The target was a thioesterase from Gammaproteobacteria.

Target sequence: MDAFGHVNNVAYFRYFETARIALFEKADFADREAASGIGPILAATDCRFRIPLTYPDTVTVASWIEEVQEEQFTMGHAVFSHAHGRVAAEGFGRIVAYDYGRRCKSRLDTELRQRLLKLGRAD

Starting binder sequence: QSKTRRVYLYLARITLKNGEIISEEPVDEVEIIVRPDGSVERIRKRSTISEEELKKIEKEVAKLL

Co-folded model of the target and the binder:
């Protein structure tokens, strides 16, 4: 709890990270990184705070794919507070494909990109 | 939203107590359709979240989509 009796601002980014890792597991990001040497790096993120969270609470972080490009994709997040019954914060993440061996940006693995497109499709 | 949109939501549940995260539960999946009028139809779910809670989450998140 911060000096004002609220959940610290930085904690919301931790909630986004937890949710993002869970999505990466569903998309088999680790298997693709092991196969190709190309994995994700968070290139940009932000948070819009609506309601200060306090203890105790349970939050559900909803995550979704916004847009998938050749070398990156974007995600949205929403932190739903069960105590307040509302979304307390919104998040955004831009994830770039990174070649760890060459230490530079790269194209998304072809199979991973296909999976992300299917998960993010509006039909 | 001007179009009907199909969205996969990955739901991570985090319990907050005494300034700490005390549990992180398995990720749930929910596939929903959000229509231009804001209505939400659930296509598929794999979730341990109660139906009452899930409905609230879907409704509130759909406003952002």
């Amino acid at each position: 709890m911060d000096a004002f009796g609220h959940v610290n601002n930085v904690a919301y980014f931790r909630y986004f990270e937890t949710a993002r890792i869970a999505l990466f597991e569903k998309a088999d990001f680790a298997d693709r990184e092991a196969a190709s040497g190309i994995g994700p790096i968070l290139a940009a993120t932000d948070c819009r705070f609506r309601i200060p969270l306090t203890y105790p609470d349970t939050v559900t972080v909803a995550s979704w794919i916004e847009e998938v490009q050749e070398e990156q994709f974007t995600m949205g997040h929403a932190v739903f507070s069960h105590a307040h019954g509302r979304v307390a914060a919104e998040g955004f993440g831009r994830i770039v494909a990174y070649d760890y061996g060459r230490r530079c940006k790269s194209r998304l693995d072809t199979e991973l990109r296909q999976r992300l497109l299917k998960l993010g499709r509006a039909d | 939203q001007s179009k009907t949109r199909r969205v996969y939501l990955y739901l991570a549940r985090i319990t907050l107590k005494n300034g700490e995260i005390i549990s992180e539960e398995p990720v749930d999946e929910v596939e929903i359709i959000v229509r231009p009028d804001g209505s939400v139809e659930r296509i598929r779910k794999r979730s341990t979240i109660s139906e009452e809670e899930l409905k609230k989450i879907e409704k509130e998140v759909a406003k952002l989509l």

All structures and binding effects described here were computed, and none was measured.

Round 1 introduced Y8L and R13M into the binder's first strand, where Y8 had rested against target L119 and R13 against target T58. The predicted outcome, relative to the starting design, was a gain. Both new side chains only grazed the target, so their contacts did not explain the improvement. This variant became the working design.

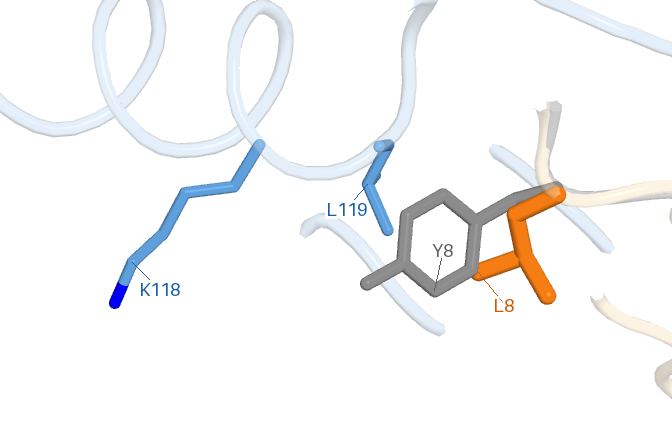
Y8L near target K118 and L119, with the old side chain gray, the new one orange and target residues blue. Here and below, any dashes link polar atoms that lie close in one sampled model; the description keeps to bonds found in a majority of the models.

Round 2 combined L11S and A12F. L11 had contacted target T60 and A62, while A12 had touched target A19 and formed a backbone hydrogen bond with target V61. Engineered into the working design, the mutations loosened predicted binding. S11 hydrogen-bonded to target T60, and F12 met target Y15 and T18 in a shifted pose. Its backbone now paired with target V59, suggesting that the strand had slipped out of register.

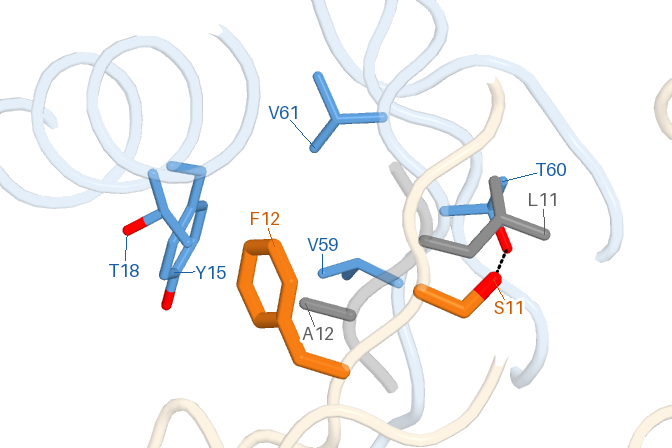
A12F and L11S with target Y15, T18, V59, T60 and V61, the old binder overlaid on the new pose.

Round 3 tested K17E and I21V. K17 had brushed target Y55, and I21 had leaned on target Y15. Prediction placed the pair about level with the working design, which was retained. E17 remained peripheral and V21 made no stable contact, so the isoleucine's contact appeared dispensable.

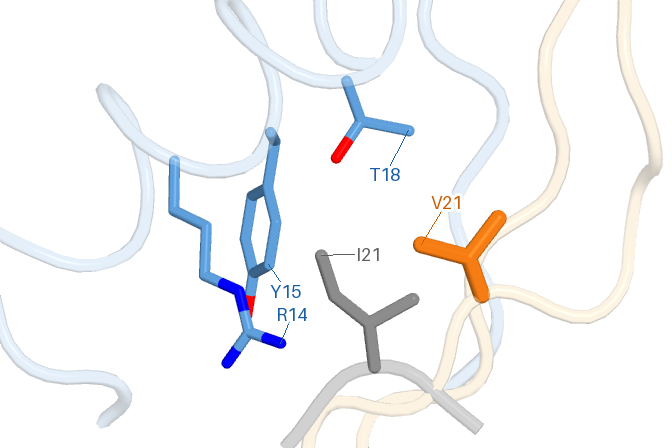
I21V beside target R14, Y15 and T18.

Round 4 paired A12G, at the strand position facing target A19, with V61K, at a helix position touching target W64. The computed result was a large loss. No reliable pose was obtained, so the new contacts were unknown. Glycine may have destabilized the strand, or lysine may have been poorly suited to a nonpolar surface.

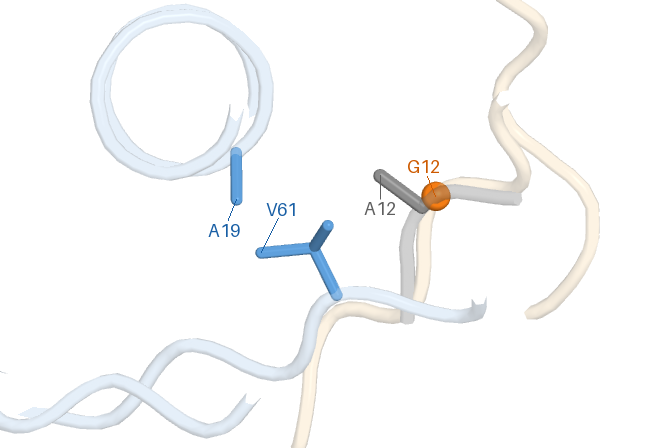
A12G with target A19 and V61.

Round 5 introduced L16W and E60W. L16 had nestled among target Y15, Y55, D57 and V59, and E60 had lain against target F80. Together the mutations sharply weakened modelled binding. W16 kept the backbone bond to target D57 but lost target V59, while W60 turned toward target R50, V87 and E90. Either ring may have been too large for the original packing.

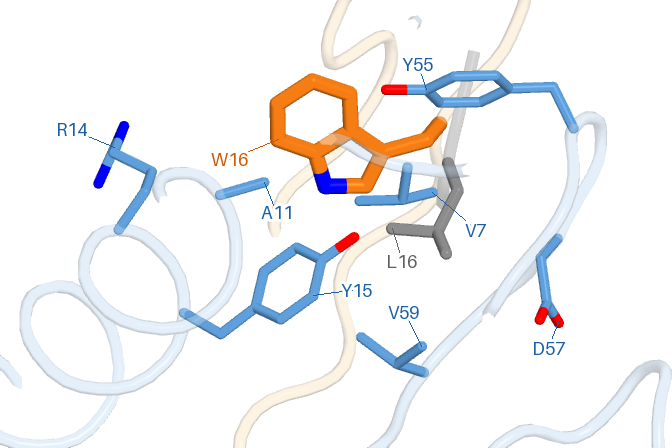
L16W among target A11, Y15, Y55, D57 and V59.

Round 6 combined N18I, in a loop skimming target Y55, with V61D, at the valine adjoining target W64. The variant was predicted to fall far below the working design. I18 reached target M1 and Y55, but D61 lost the tryptophan and only brushed target A62, A78 and V87. Placing a carboxylate on this hydrophobic patch was a likely cost.

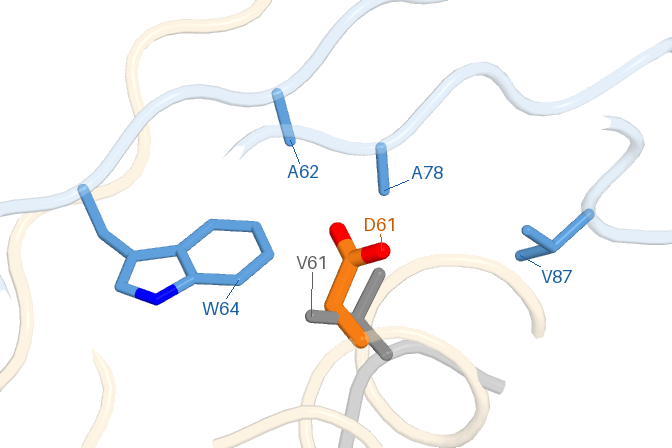
V61D near target A62, W64, A78 and V87.

Round 7 tested G19L and I57M. G19 had made slight contact with target Y55, and I57 had sat against target T60 and F80. Against the working design, the predicted outcome was a large loss. L19 engaged target M1 and Y55, while M57 retained only target F80. Losing either the loop's flexible glycine or the fit of the branched isoleucine could have been responsible.

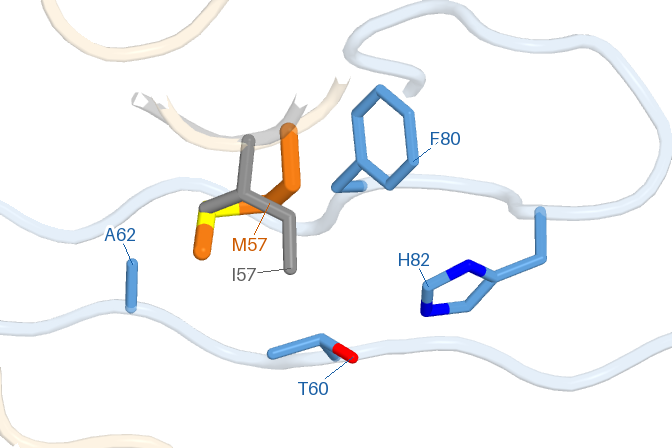
I57M with target T60, A62, F80 and H82.

Round 8 placed E53L and I57D in the helix, where E53 had hydrogen-bonded to target H82 and I57 had covered target T60 and F80. These mutations greatly loosened predicted binding. The pose shifted, and L53 scarcely reached the histidine. D57 hydrogen-bonded to target T60 and H82, but these bonds may not have repaid the cost of partly burying a charge.

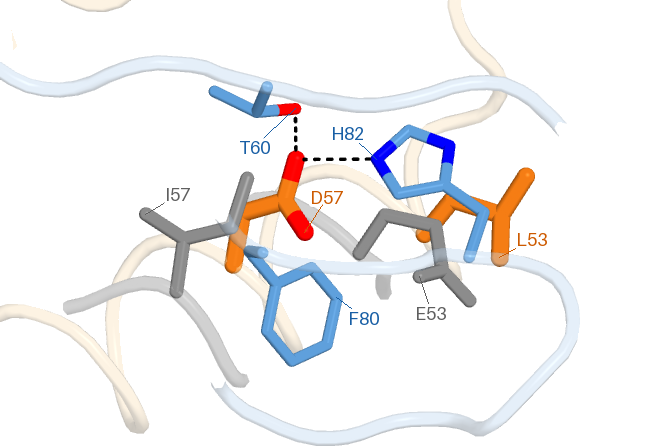
I57D and E53L beside target T60, F80 and H82.

Round 9 combined T15F and L16K. T15 had grazed target D57 and T58, while L16 had occupied the site at target Y15, Y55 and V59. Modelling put the variant far below the working design. In a displaced pose, both new residues contacted only target Y55, and the backbone bond to target D57 disappeared. This end of the strand had probably lost its anchor.

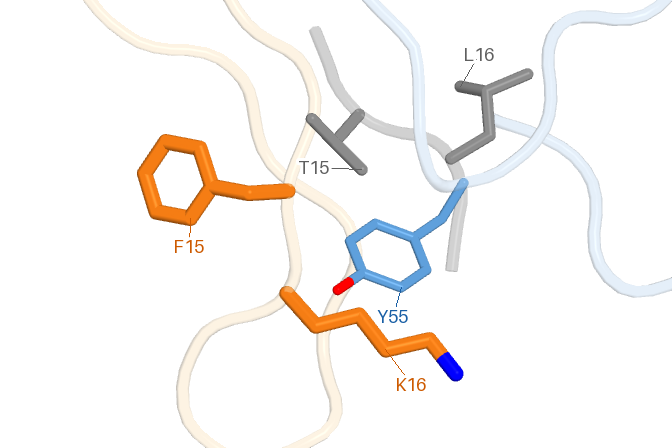
L16K and T15F near target Y55, the old binder overlaid on the new pose.

Round 10 introduced M13L and E60R. M13 had lightly touched target T58, V59, T60 and H82, and E60 had contacted target F80. The predicted outcome was a wash, and neither mutation was kept. L13 settled against target T58. R60 formed a salt bridge with target E90 but approached the positive target R50, so attraction and repulsion may have cancelled.

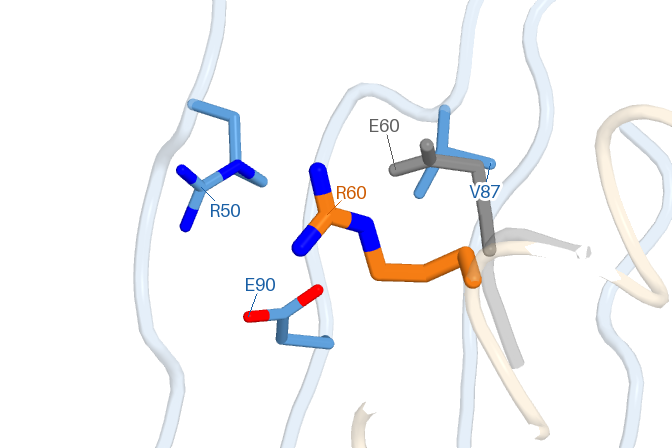
E60R with target R50, V87 and E90, the old binder overlaid on the new pose.

Round 11 paired L16K with I21L, replacing two residues that had both contacted target Y15. Built into the working design, the pair weakened predicted binding. The pose moved, leaving both side chains against target Y55 and breaking the backbone bond to target D57. As in round 9, lysine seemed a poor substitute in the leucine's largely nonpolar site, although it was never tested alone.

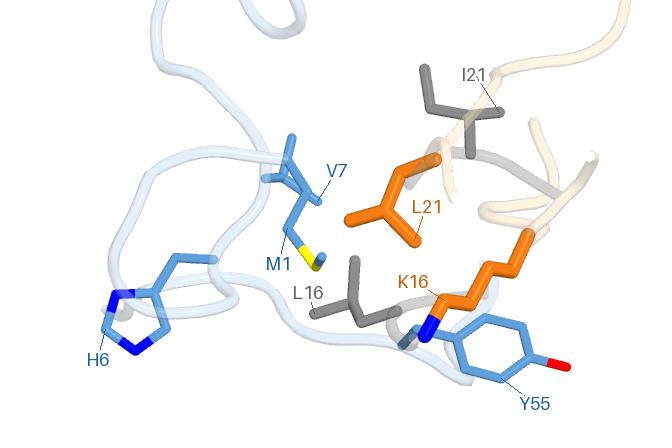
L16K and I21L with target M1, H6, V7 and Y55, the old binder overlaid on the new pose.

Round 12 tested L8K and I49L. L8 had only skimmed target S63, W64 and L119, as I49 had target T60 and H82. Prediction placed the variant above the working design, and both mutations were carried forward. K8 hydrogen-bonded to the backbone of target K118 and R121, whereas L49 remained marginal. The lysine was the likelier contributor, since an amino group suits exposed carbonyls at the end of a helix, but its effect was not isolated.

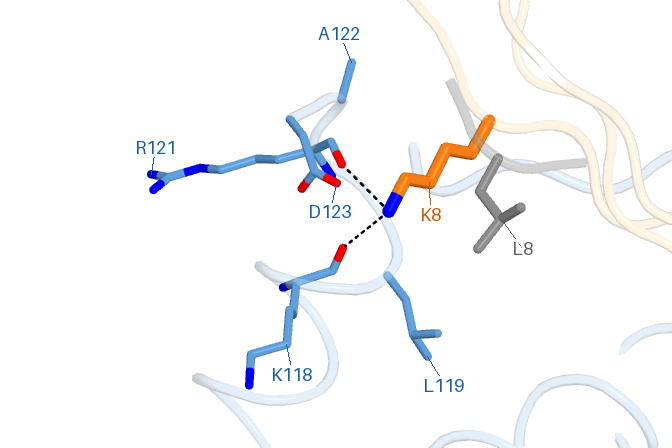
L8K beside target K118, L119, R121, A122 and D123.

Round 13 combined Y10M and G19L. Y10 had lain against target L23, K26 and L119 and hydrogen-bonded to the backbone of the last, while G19 had brushed target R14 and Y55. Relative to the new working design, the computed result was a large loss. M10 lost both interactions with target L119, and L19 again met target M1 and Y55. The missing tyrosine plausibly mattered, though G19L had also accompanied a large loss earlier.

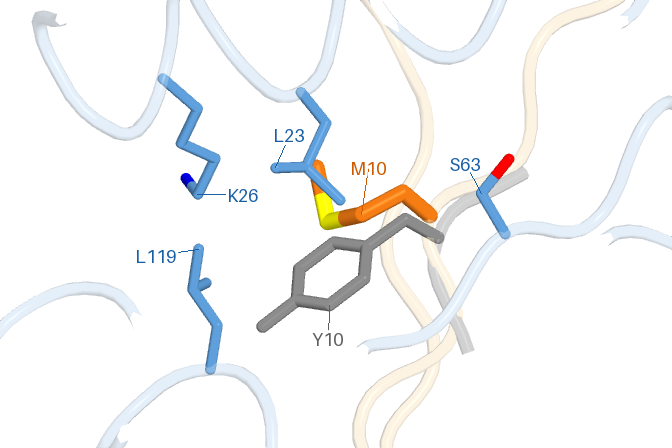
Y10M with target L23, K26, S63 and L119.

Round 14 introduced K8R and L65E. K8 had bonded to the backbone of target K118 and R121, and L65 had rested on target W64. The mutations markedly loosened modelled binding. R8 kept only the bond to target K118, E65 found no lasting contact, and the salt bridge from binder R5 to target E66 disappeared. Weaker anchoring at either mutated position could have explained the drop.

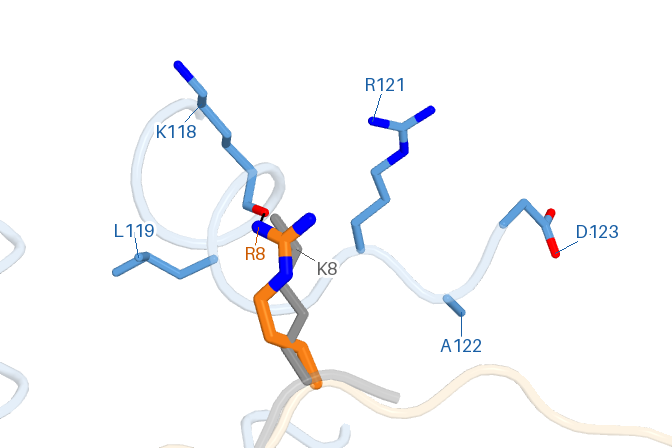
K8R near target K118, L119 and R121.

Round 15 paired N18I with V61F, at positions that had grazed target Y55 and contacted target W64, respectively. The variant ranked far below the working design in predicted binding. I18 leaned on target Y55, and F61 exchanged the tryptophan for target A62, A78, F80 and V87. Binder E53 lost its hydrogen bond to target H82, suggesting that the larger ring had disturbed the seating of the helix, although N18I may have contributed.

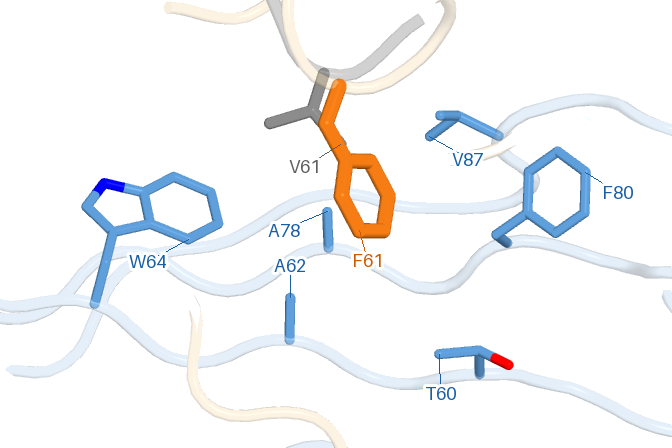
V61F among target A62, W64, A78, F80 and V87.

Round 16 tested K8Y and P26L. K8 had engaged target K118 and R121, while P26 had no consistent target contact. The predicted outcome was a large loss. L26 just reached target A22. Y8 took up the site at target L23, K26 and L119, and binder Y10 lost its hydrogen bond there, suggesting competition between the two tyrosines.

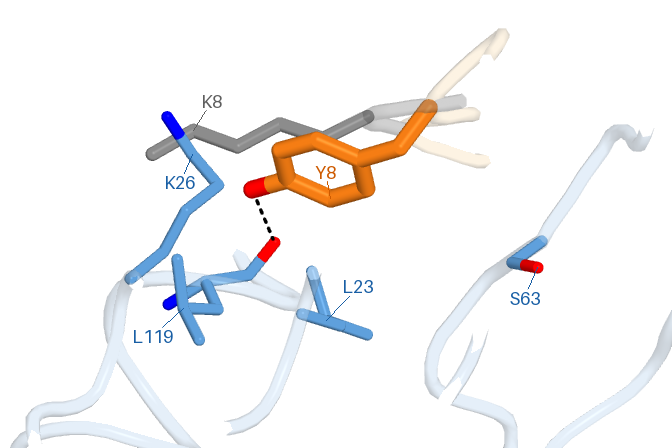
K8Y with target L23, K26, S63 and L119, the old binder overlaid on the new pose.

Round 17 combined K8M, at the same hydrogen-bonding lysine, with R46W, at an arginine close to the like-charged target K26. Introduced into the working design, the pair greatly weakened predicted binding. M8 only brushed target S63, W64 and L119, and W46 made no stable contact. Any relief of repulsion was apparently outweighed, perhaps by the loss of the lysine's hydrogen bonds.

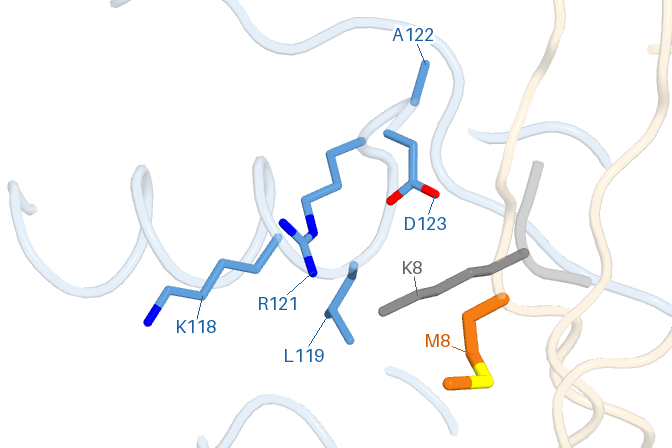
K8M beside target K118, L119 and R121.

Round 18 introduced V7M and A12M, where V7 had touched target W64 and A12 target A19. Modelling placed the variant about level with the working design, and it was not adopted. M7 stayed on the tryptophan, while M12 spread over target T18, A19 and A22 and kept its backbone bond to target V61. Flexible methionine seemed to fit without disturbing the register.

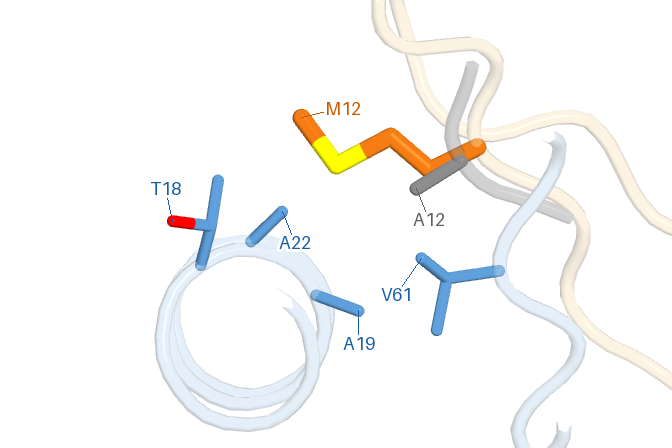
A12M with target T18, A19, A22 and V61.

Round 19 paired K8Y with I21L. K8 had bonded to target K118 and R121, and I21 had contacted target R14 and Y15. The computed outcome was a loss. L21 retained only target Y15. In a shifted pose, Y8 took over the backbone pairing with target S63 from binder Y10, again suggesting that a second tyrosine could pull the strand out of register.

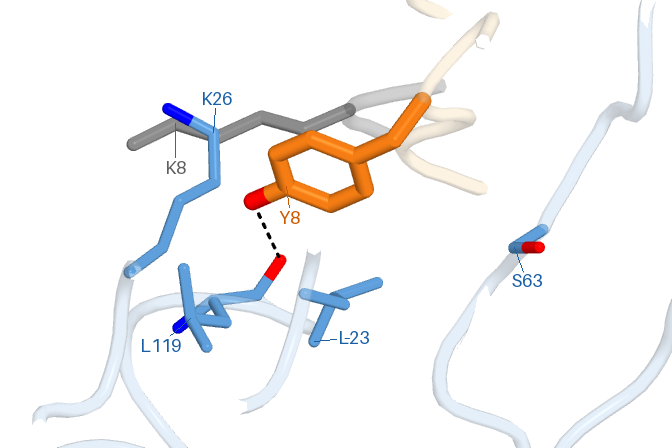
K8Y near target L23, K26, S63 and L119, the old binder superimposed on the new pose.

The best design overall came from round 12. It differed from the start by Y8K, R13M and I49L, ranked far above it in predicted binding, and had a confidently modelled interface.

Final binder sequence: QSKTRRVKLYLAMITLKNGEIISEEPVDEVEIIVRPDGSVERIRKRSTLSEEELKKIEKEVAKLL

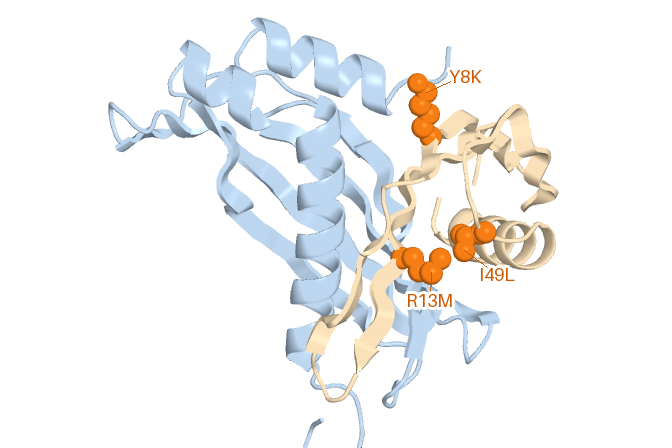
The final complex, with the target pale blue, the binder pale orange and side chains differing from the start as orange spheres.

Overall, the predictions favored a binder strand whose positions 10, 12, 14 and 16 paired with the backbone of target S63, V61, V59 and D57. Along it, they favored lysine at 8 for the backbone of target K118 and R121, tyrosine at 10 against target L23, K26 and L119, alanine or methionine at 12, and leucine at 16 between target Y15 and Y55. On the binder helix, they favored E53 beside target H82, I57 against target T60 and F80, and the aliphatic V61 and L65 against target W64.

Because mutations came in pairs, individual preferences remained inferences. The predictions argued against charge at binder positions 16, 57, 61 and 65, aromatic bulk at 12, 16 and 61, hydrophobic replacements at loop positions 18 and 19, and replacement of K8. Added contacts did not help when the strand register or the existing hydrophobic fit was lost.